# Sequence edits in a minibinder against a thioredoxin domain-containing protein

The target was a thioredoxin domain-containing protein from a Flammeovirgaceae bacterium.

Target sequence: MKLLYLLLTCYMLSFTVHAQLGENTQAPNFDLMSYDRLRVQLETSQSKVTIVNFWASWCGPCIKSLDHTIIPLYNKYDRTKVNVIGISNDIKEEKWRAAIERYKIPWVNVWDEDRKLVRAYQVPAIPTYFLVNQKGIIIASNVYANQLKSAVKKALKN

Starting minibinder: DYYIFQLIEKIGDKYYYLILDYDGKTGEKDFYFIVFNEKNYTAKEITDEEFKEKKVEFVKEKLKQQ

This is the structural model for those sequences.
Amino acid sequence: MKLLYLLLTCYMLSFTVHAQLGENTQAPNFDLMSYDRLRVQLETSQSKVTIVNFWASWCGPCIKSLDHTIIPLYNKYDRTKVNVIGISNDIKEEKWRAAIERYKIPWVNVWDEDRKLVRAYQVPAIPTYFLVNQKGIIIASNVYANQLKSAVKKALKN
Amino acid sequence: DYYIFQLIEKIGDKYYYLILDYDGKTGEKDFYFIVFNEKNYTAKEITDEEFKEKKVEFVKEKLKQQ
């Protein structure tokens, strides 16, 4: 048995255990009008963890996650620890706005009208969440709704 | 002011829906096509052309059963 064989075996095992694609990269930025009609960019410096939430009003699982998971997380922590930014894949602006009003979504929300953000984040389906640190670095990518609570707890420990 | 979901077809863990989007103020009706994945509890909008291909296959399968 040769040292090279052992090193290759260890390298392969280590590679399969470590990181999801897209972690430790700069979160794609934007410059868009928010629901509140303010021009906003991705702002992460004032919260330890920012949840980037890809959603749409036609997405039943997104609405369920909003009520059961994200609003509780937003209410559990103050804004210095956890913030949320919604990025909507709604087809029509009025449906996006109506859903924010109907579900009383309290965080900054933008409409990805031209789909640039869903492509830049490589979002395969919704709902999908990204956790971003204060420096704008993705620390968890393509998080599913059932994993979000534990991912946030982990991120807050760092 | 509301969405009506009409199941077109189920293939494995995927449910293909037509969504009727009705605007109660204007009476405007729009149609969207989505796929719901019950395995991971996610949804994706699909294009009219992607859906048209699936609908053609669905119709062909239905005719074979006659």

None of these binders was made or assayed, and every structure and binding effect is a computed prediction.

(1) The F36E+Y41E variant ranked worse than its parent, the starting design. The binder's F36, on strand 3, and Y41, on strand 4, had both packed against target P61. With glutamates in their place, the binder could not be positioned reliably. Exchanging both rings for charged groups may have left the nonpolar proline poorly covered.

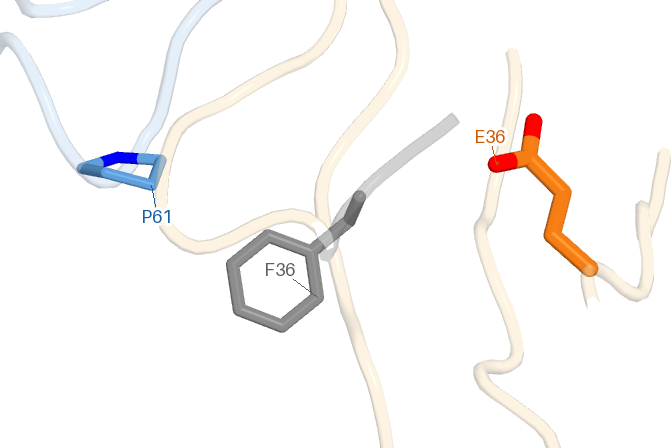
F36E near target P61, with the variant laid onto the parent's pose; in the close-ups, old side chains are gray, new ones orange and target residues blue. Here and below, any dashes link polar atoms that lie close in one sampled model; some don't hold up in repeat predictions, and the text doesn't count them.

(2) With F36E+K44V, the modelled interaction became weaker. The binder again gave up the ring that lay against target P61, along with a strand 4 lysine that only grazed target W58, P124 and A125. No dependable pose emerged, and the effects of the edits could not be separated.

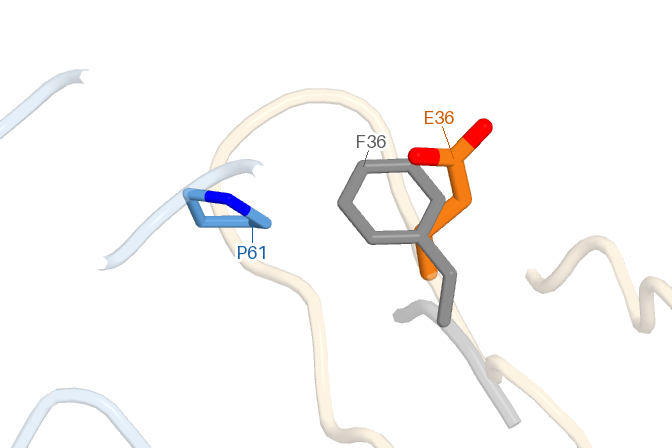
F36E and target P61, with the variant superimposed on the parent's pose.

(3) D30E+Y32D was predicted to diminish binding. On binder strand 3, D30 had packed against target K92 and formed a salt bridge with it, while Y32 rested on target I91. The variant's placement was uncertain. Glutamate kept the charge at position 30 but lengthened its reach, and aspartate offered little nonpolar surface to an isoleucine, so either edit could have contributed.

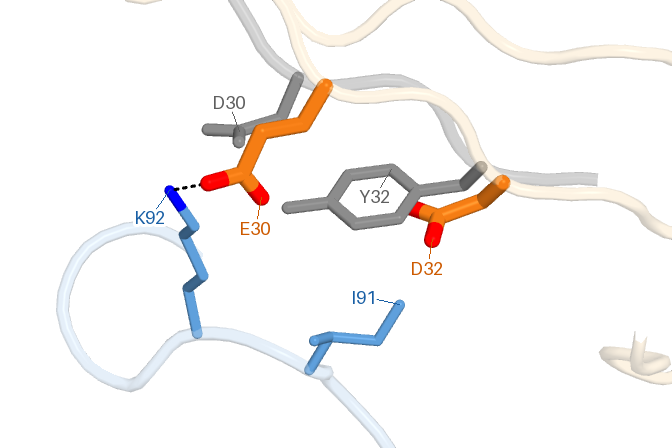
D30E+Y32D beside target I91 and K92.

(4) D21E+A43M ranked below the parent. Binder D21, on strand 2, had formed a salt bridge with target K95, and A43, on strand 4, had made a backbone-to-backbone hydrogen bond with target I126. The variant found no convincing pose. Backbone pairing requires close approach, which a bulky methionine may have obstructed, although the longer acid at position 21 could also have fitted poorly.

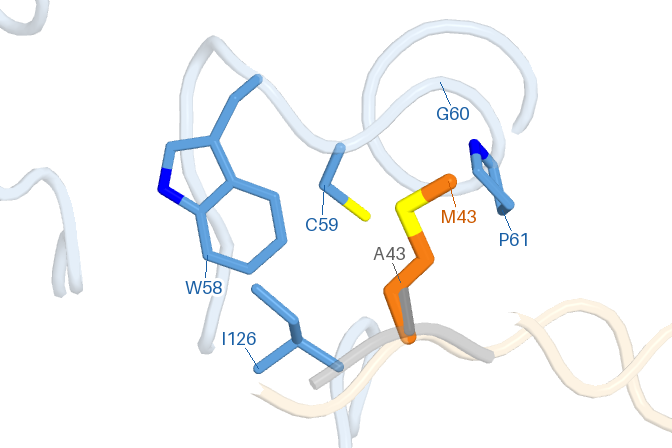
A43M among target W58, C59, G60, P61 and I126.

(5) The edits Y22M+A43G were expected to hurt binding. Binder Y22, on strand 2, had only brushed target K95, whereas A43 supplied the backbone bond to target I126. The new complex was too uncertain to interpret. Glycine can make the same bond, but its flexibility tends to destabilize strands, and this may have mattered alongside the loss of the tyrosine.

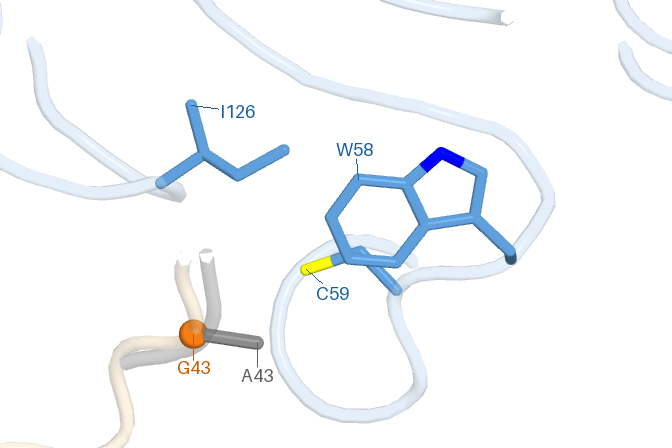
A43G with target W58, C59 and I126.

(6) F36E alone weakened the modelled interaction. The binder's phenylalanine had packed on target P61, and with glutamate there no reliable pose was obtained. This edit was therefore unfavorable by itself in the starting design, plausibly through the loss of nonpolar contact, and could have accounted for variants 1 and 2. The starting design remained the parent.

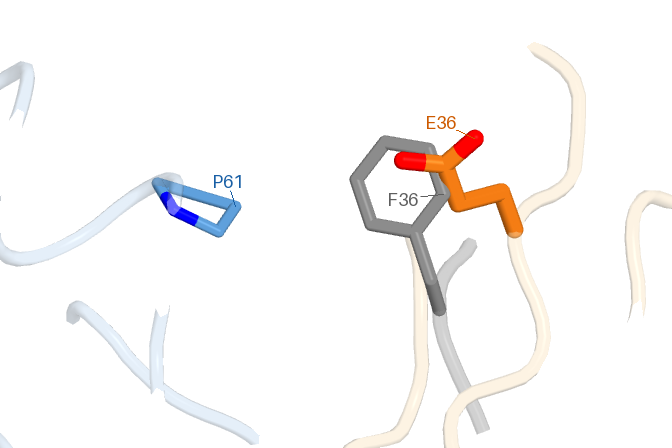
F36E next to target P61, shown by overlaying the variant on the parent's pose.

(7) F5Y+Y41E was predicted to boost binding. On binder strand 1, F5 had made only glancing contact with target W58, but tyrosine, with its added hydroxyl, formed a hydrogen bond to that residue's backbone. Position 41 traded packing on target P61 for a salt bridge with target K64. Both edits thus introduced a complementary polar contact, and neither could be given sole credit. This variant became the parent.

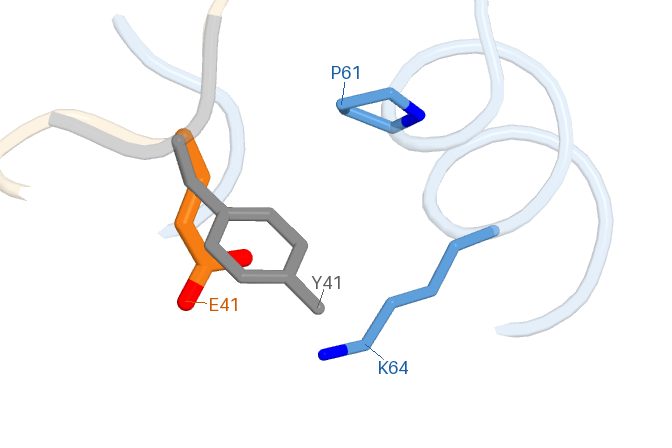
Y41E with target P61 and K64.

(8) The Y22F+F36E variant ranked better than the new parent. Binder Y22 had by then acquired a backbone hydrogen bond to target K95, whereas F22 scarcely met that lysine. E36 still packed on target P61, presumably through the nonpolar part of its side chain, and binder E41 lost its salt bridge with target K64. These contacts did not explain the gain. The contrast with variant 6 suggested that the effect of F36E depended on the surrounding sequence. Both edits were carried forward.

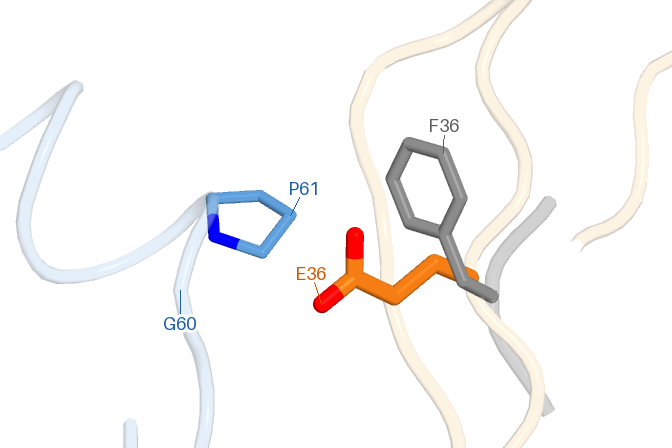
F36E beside target G60 and P61.

(9) Y5F+E28S made the modelled interaction far weaker. Binder Y5 had been hydrogen-bonded to the backbone of target W58, while E28, on strand 3, lay at the very edge of contact with target K92. The variant could not be placed with confidence. Removal of the hydroxyl seemed the likelier cause, though losing an acid near a lysine may have added to it.

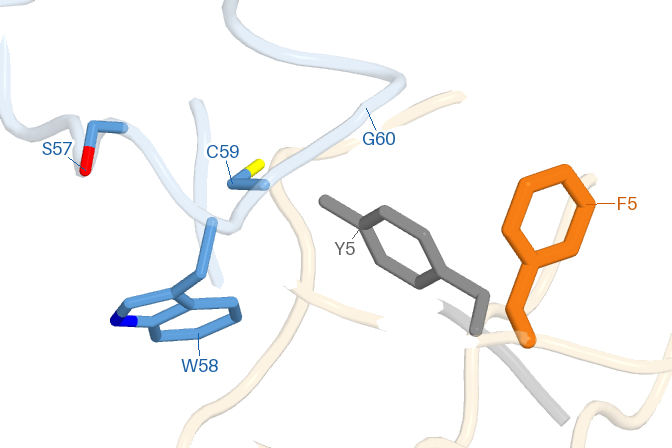
Y5F near target S57, W58, C59 and G60, with the variant laid onto the parent's pose.

(10) Q6E+K44V was expected to help binding. Binder position 6, on strand 1, had no persistent contact with the target before or after the edit. V44 packed on target A125, as the lysine had in the parent, and binder Y32 lost a contact with target W58. Valine favors strands and suits a small nonpolar partner, but the contacts gave no clear reason for the improvement. The variant replaced the parent.

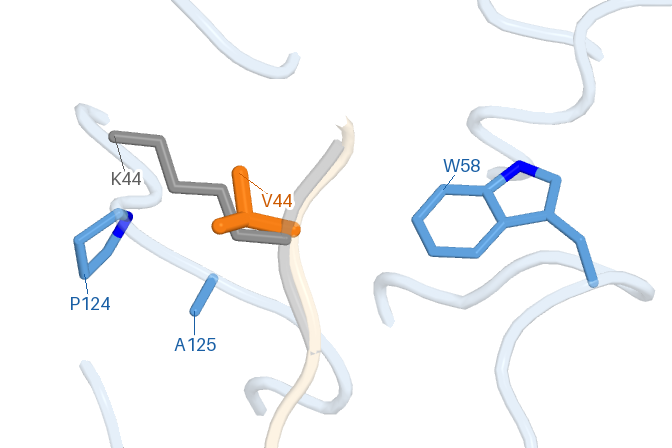
K44V with target W58, P124 and A125.

(11) With I19V+F22Y, both on binder strand 2, the modelled interaction grew stronger. Shortening I19 to valine removed a marginal contact with target W58. The return of tyrosine at position 22 restored the backbone hydrogen bond to target K95. Because that bond involved the main chain, any benefit from the tyrosine was probably indirect, and the share due to V19 was unknown. Both edits were retained.

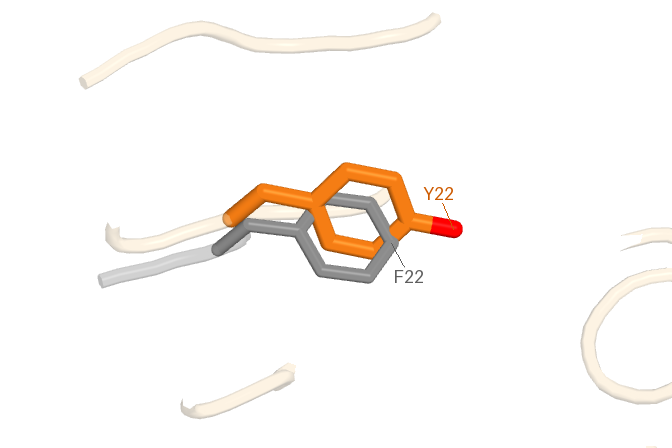
F22Y, with no target residue close enough to be drawn.

(12) D1K+E45K ranked far worse than the parent. Binder D1, at the start of strand 1, had lightly contacted target K95 and R102. E45, on strand 4, had packed on target W58 and I91 and formed a salt bridge with target R115. No trustworthy pose remained. Both edits put positive charge where the target was already positive, and the reversal at the more closely engaged position 45 probably cost more.

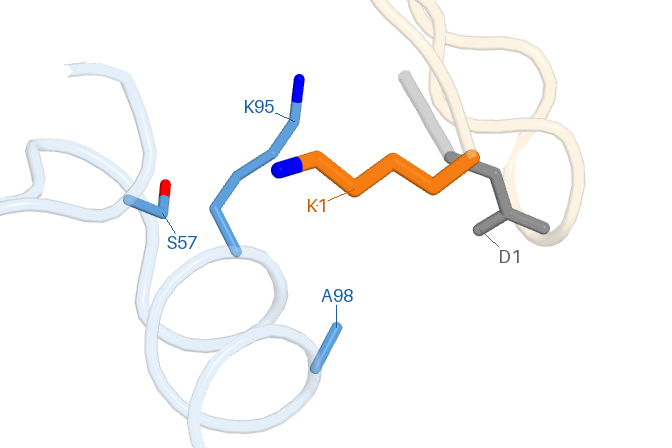
D1K with target S57, K95 and A98.

(13) Y5K+Y32V was predicted to diminish binding greatly. Binder K5 only skimmed target W58 and G60, without the tyrosine's hydrogen bond, while the smaller V32 still packed on target I91. Other contacts shifted as well. Binder Y3 exchanged its hydrogen bond to target S57 for one to D90 and gained packing on I91, and binder D21 came to rest on target K92. Binder Y22 lost its bond to target K95, and N40 left target Y144. The rearrangement suggested that one or both of the replaced rings had helped to seat the binder.

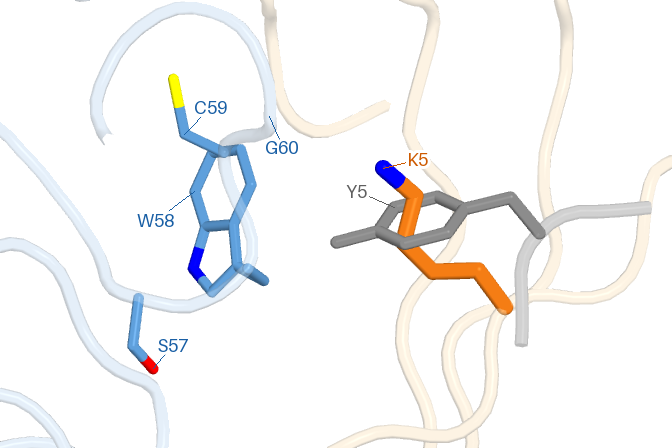
Y5K with target S57, W58, C59 and G60.

(14) For Y5F+N40P, the modelled interaction was much weaker, and the binder's position was poorly defined. The edits removed the hydroxyl linking binder Y5 to target W58 and replaced a loop asparagine that had packed on target Y144. Proline may have distorted the loop, but the resemblance to variant 9 again pointed to position 5.

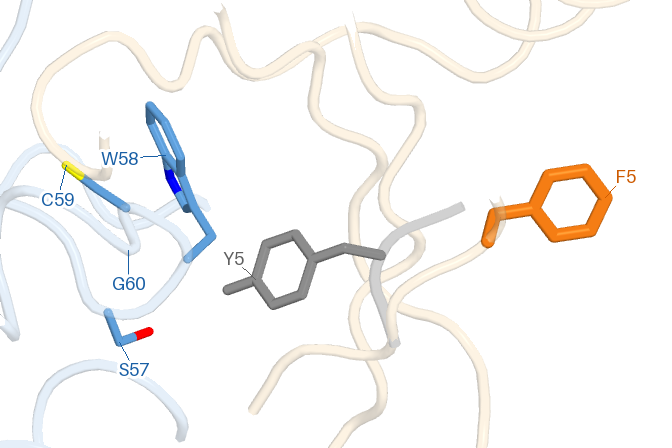
Y5F beside target S57, W58, C59 and G60, with the variant overlaid on the parent's pose.

(15) The single edit Y32F ranked better than the parent. The binder's tyrosine had packed on target I91, whereas phenylalanine packed on both I91 and W58. Without a hydroxyl to accommodate, the ring probably settled more closely against these nonpolar side chains. The gain could be assigned to this edit alone, and it was carried forward.

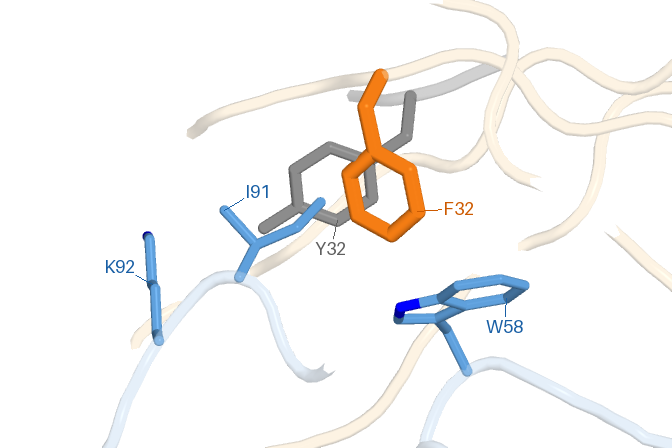
Y32F with target W58, I91 and K92.

(16) D1E+Y3W, on binder strand 1, was expected to hurt binding. E1 packed on target A98, whereas D1 had grazed target K95. W3 kept the tyrosine's hydrogen bond to target S57 and its packing on S57, W58 and K95. Binder Y2 gained a backbone hydrogen bond to target K95, but E45 no longer packed on target W58 or I91. The larger side chains may have shifted the binder, improving contact at strand 1 at the expense of strand 4.

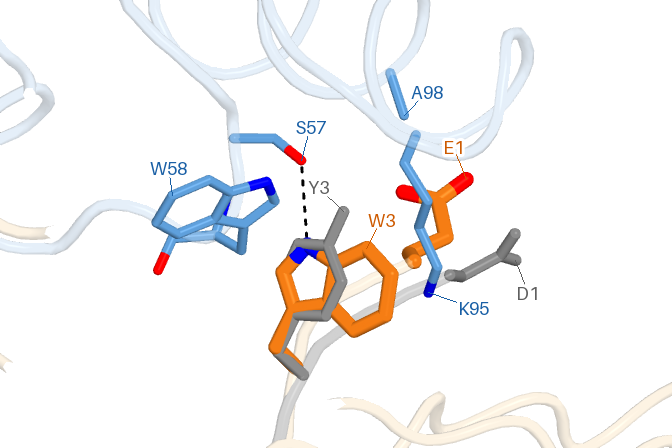
D1E+Y3W with target S57, W58, K95 and A98, the old binder being laid onto the new pose.

(17) Y5F+F32Y ranked far below the parent. Binder F5 made only faint contact with target W58 and lacked the hydrogen bond to its backbone, while Y32 kept target I91 but lost W58. The edit at position 32 undid the gain of variant 15, and the large drop suggested a further cost at position 5. Every variant that replaced Y5 had ranked far worse, although each also carried a second edit.

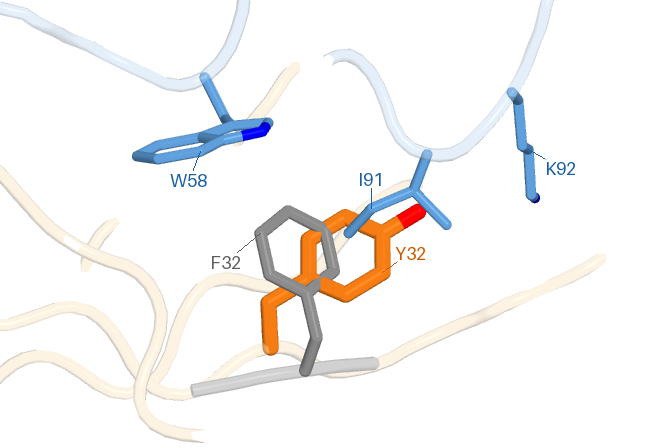
F32Y with target W58, I91 and K92.

The best design was variant 15, which ranked far better than the start and had a confidently predicted interface. It carried F5Y+Q6E+I19V+Y32F+F36E+Y41E+K44V, with position 22 returned to tyrosine.

Final sequence: DYYIYELIEKIGDKYYYLVLDYDGKTGEKDFFFIVENEKNETAVEITDEEFKEKKVEFVKEKLKQQ

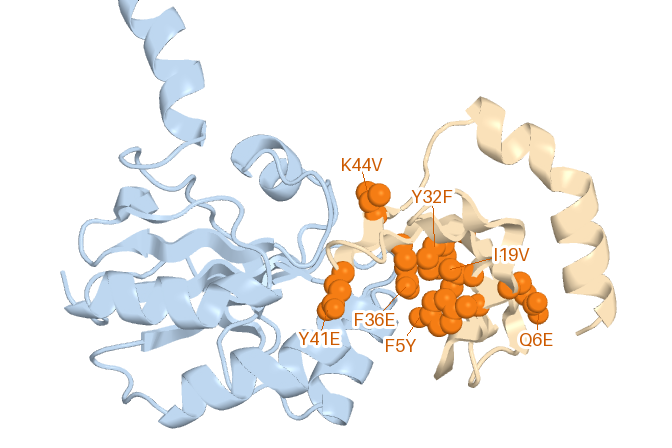
The whole final complex, with the target in pale blue, the binder in pale orange and the side chains that differ from the start as orange spheres.

Overall, the predictions favored a binder that surrounded target W58 and I91 with well-fitted side chains. Binder position 5 was best served by tyrosine, whose hydroxyl could reach the W58 backbone, and position 32 by phenylalanine, which covered both residues. Binder I34 added packing on W58, and Y3 lay against target S57, W58 and K95 while hydrogen-bonding to S57. On strand 4, the favored design kept a small alanine at position 43 for backbone pairing with target I126. Around it, binder T42 packed on target A125, I126 and Y144, V44 on A125, and the loop residue N40 on Y144.

The target's basic residues were matched by acids on the binder: D21 with K92 and K95, D30 with K92, and E45 with R115. This preference was local, since binder D23 sat near the like-charged target E94, a possible liability that no variant examined. Glutamate at binder position 36 could pack on target P61 in the later designs but was unfavorable in the starting sequence. Although the evidence came mostly from paired edits, the predictions argued against replacing Y5, putting aspartate or valine at position 32, enlarging Y3 to tryptophan, changing A43 to methionine or glycine, and placing positive charge opposite the target's lysines and arginines.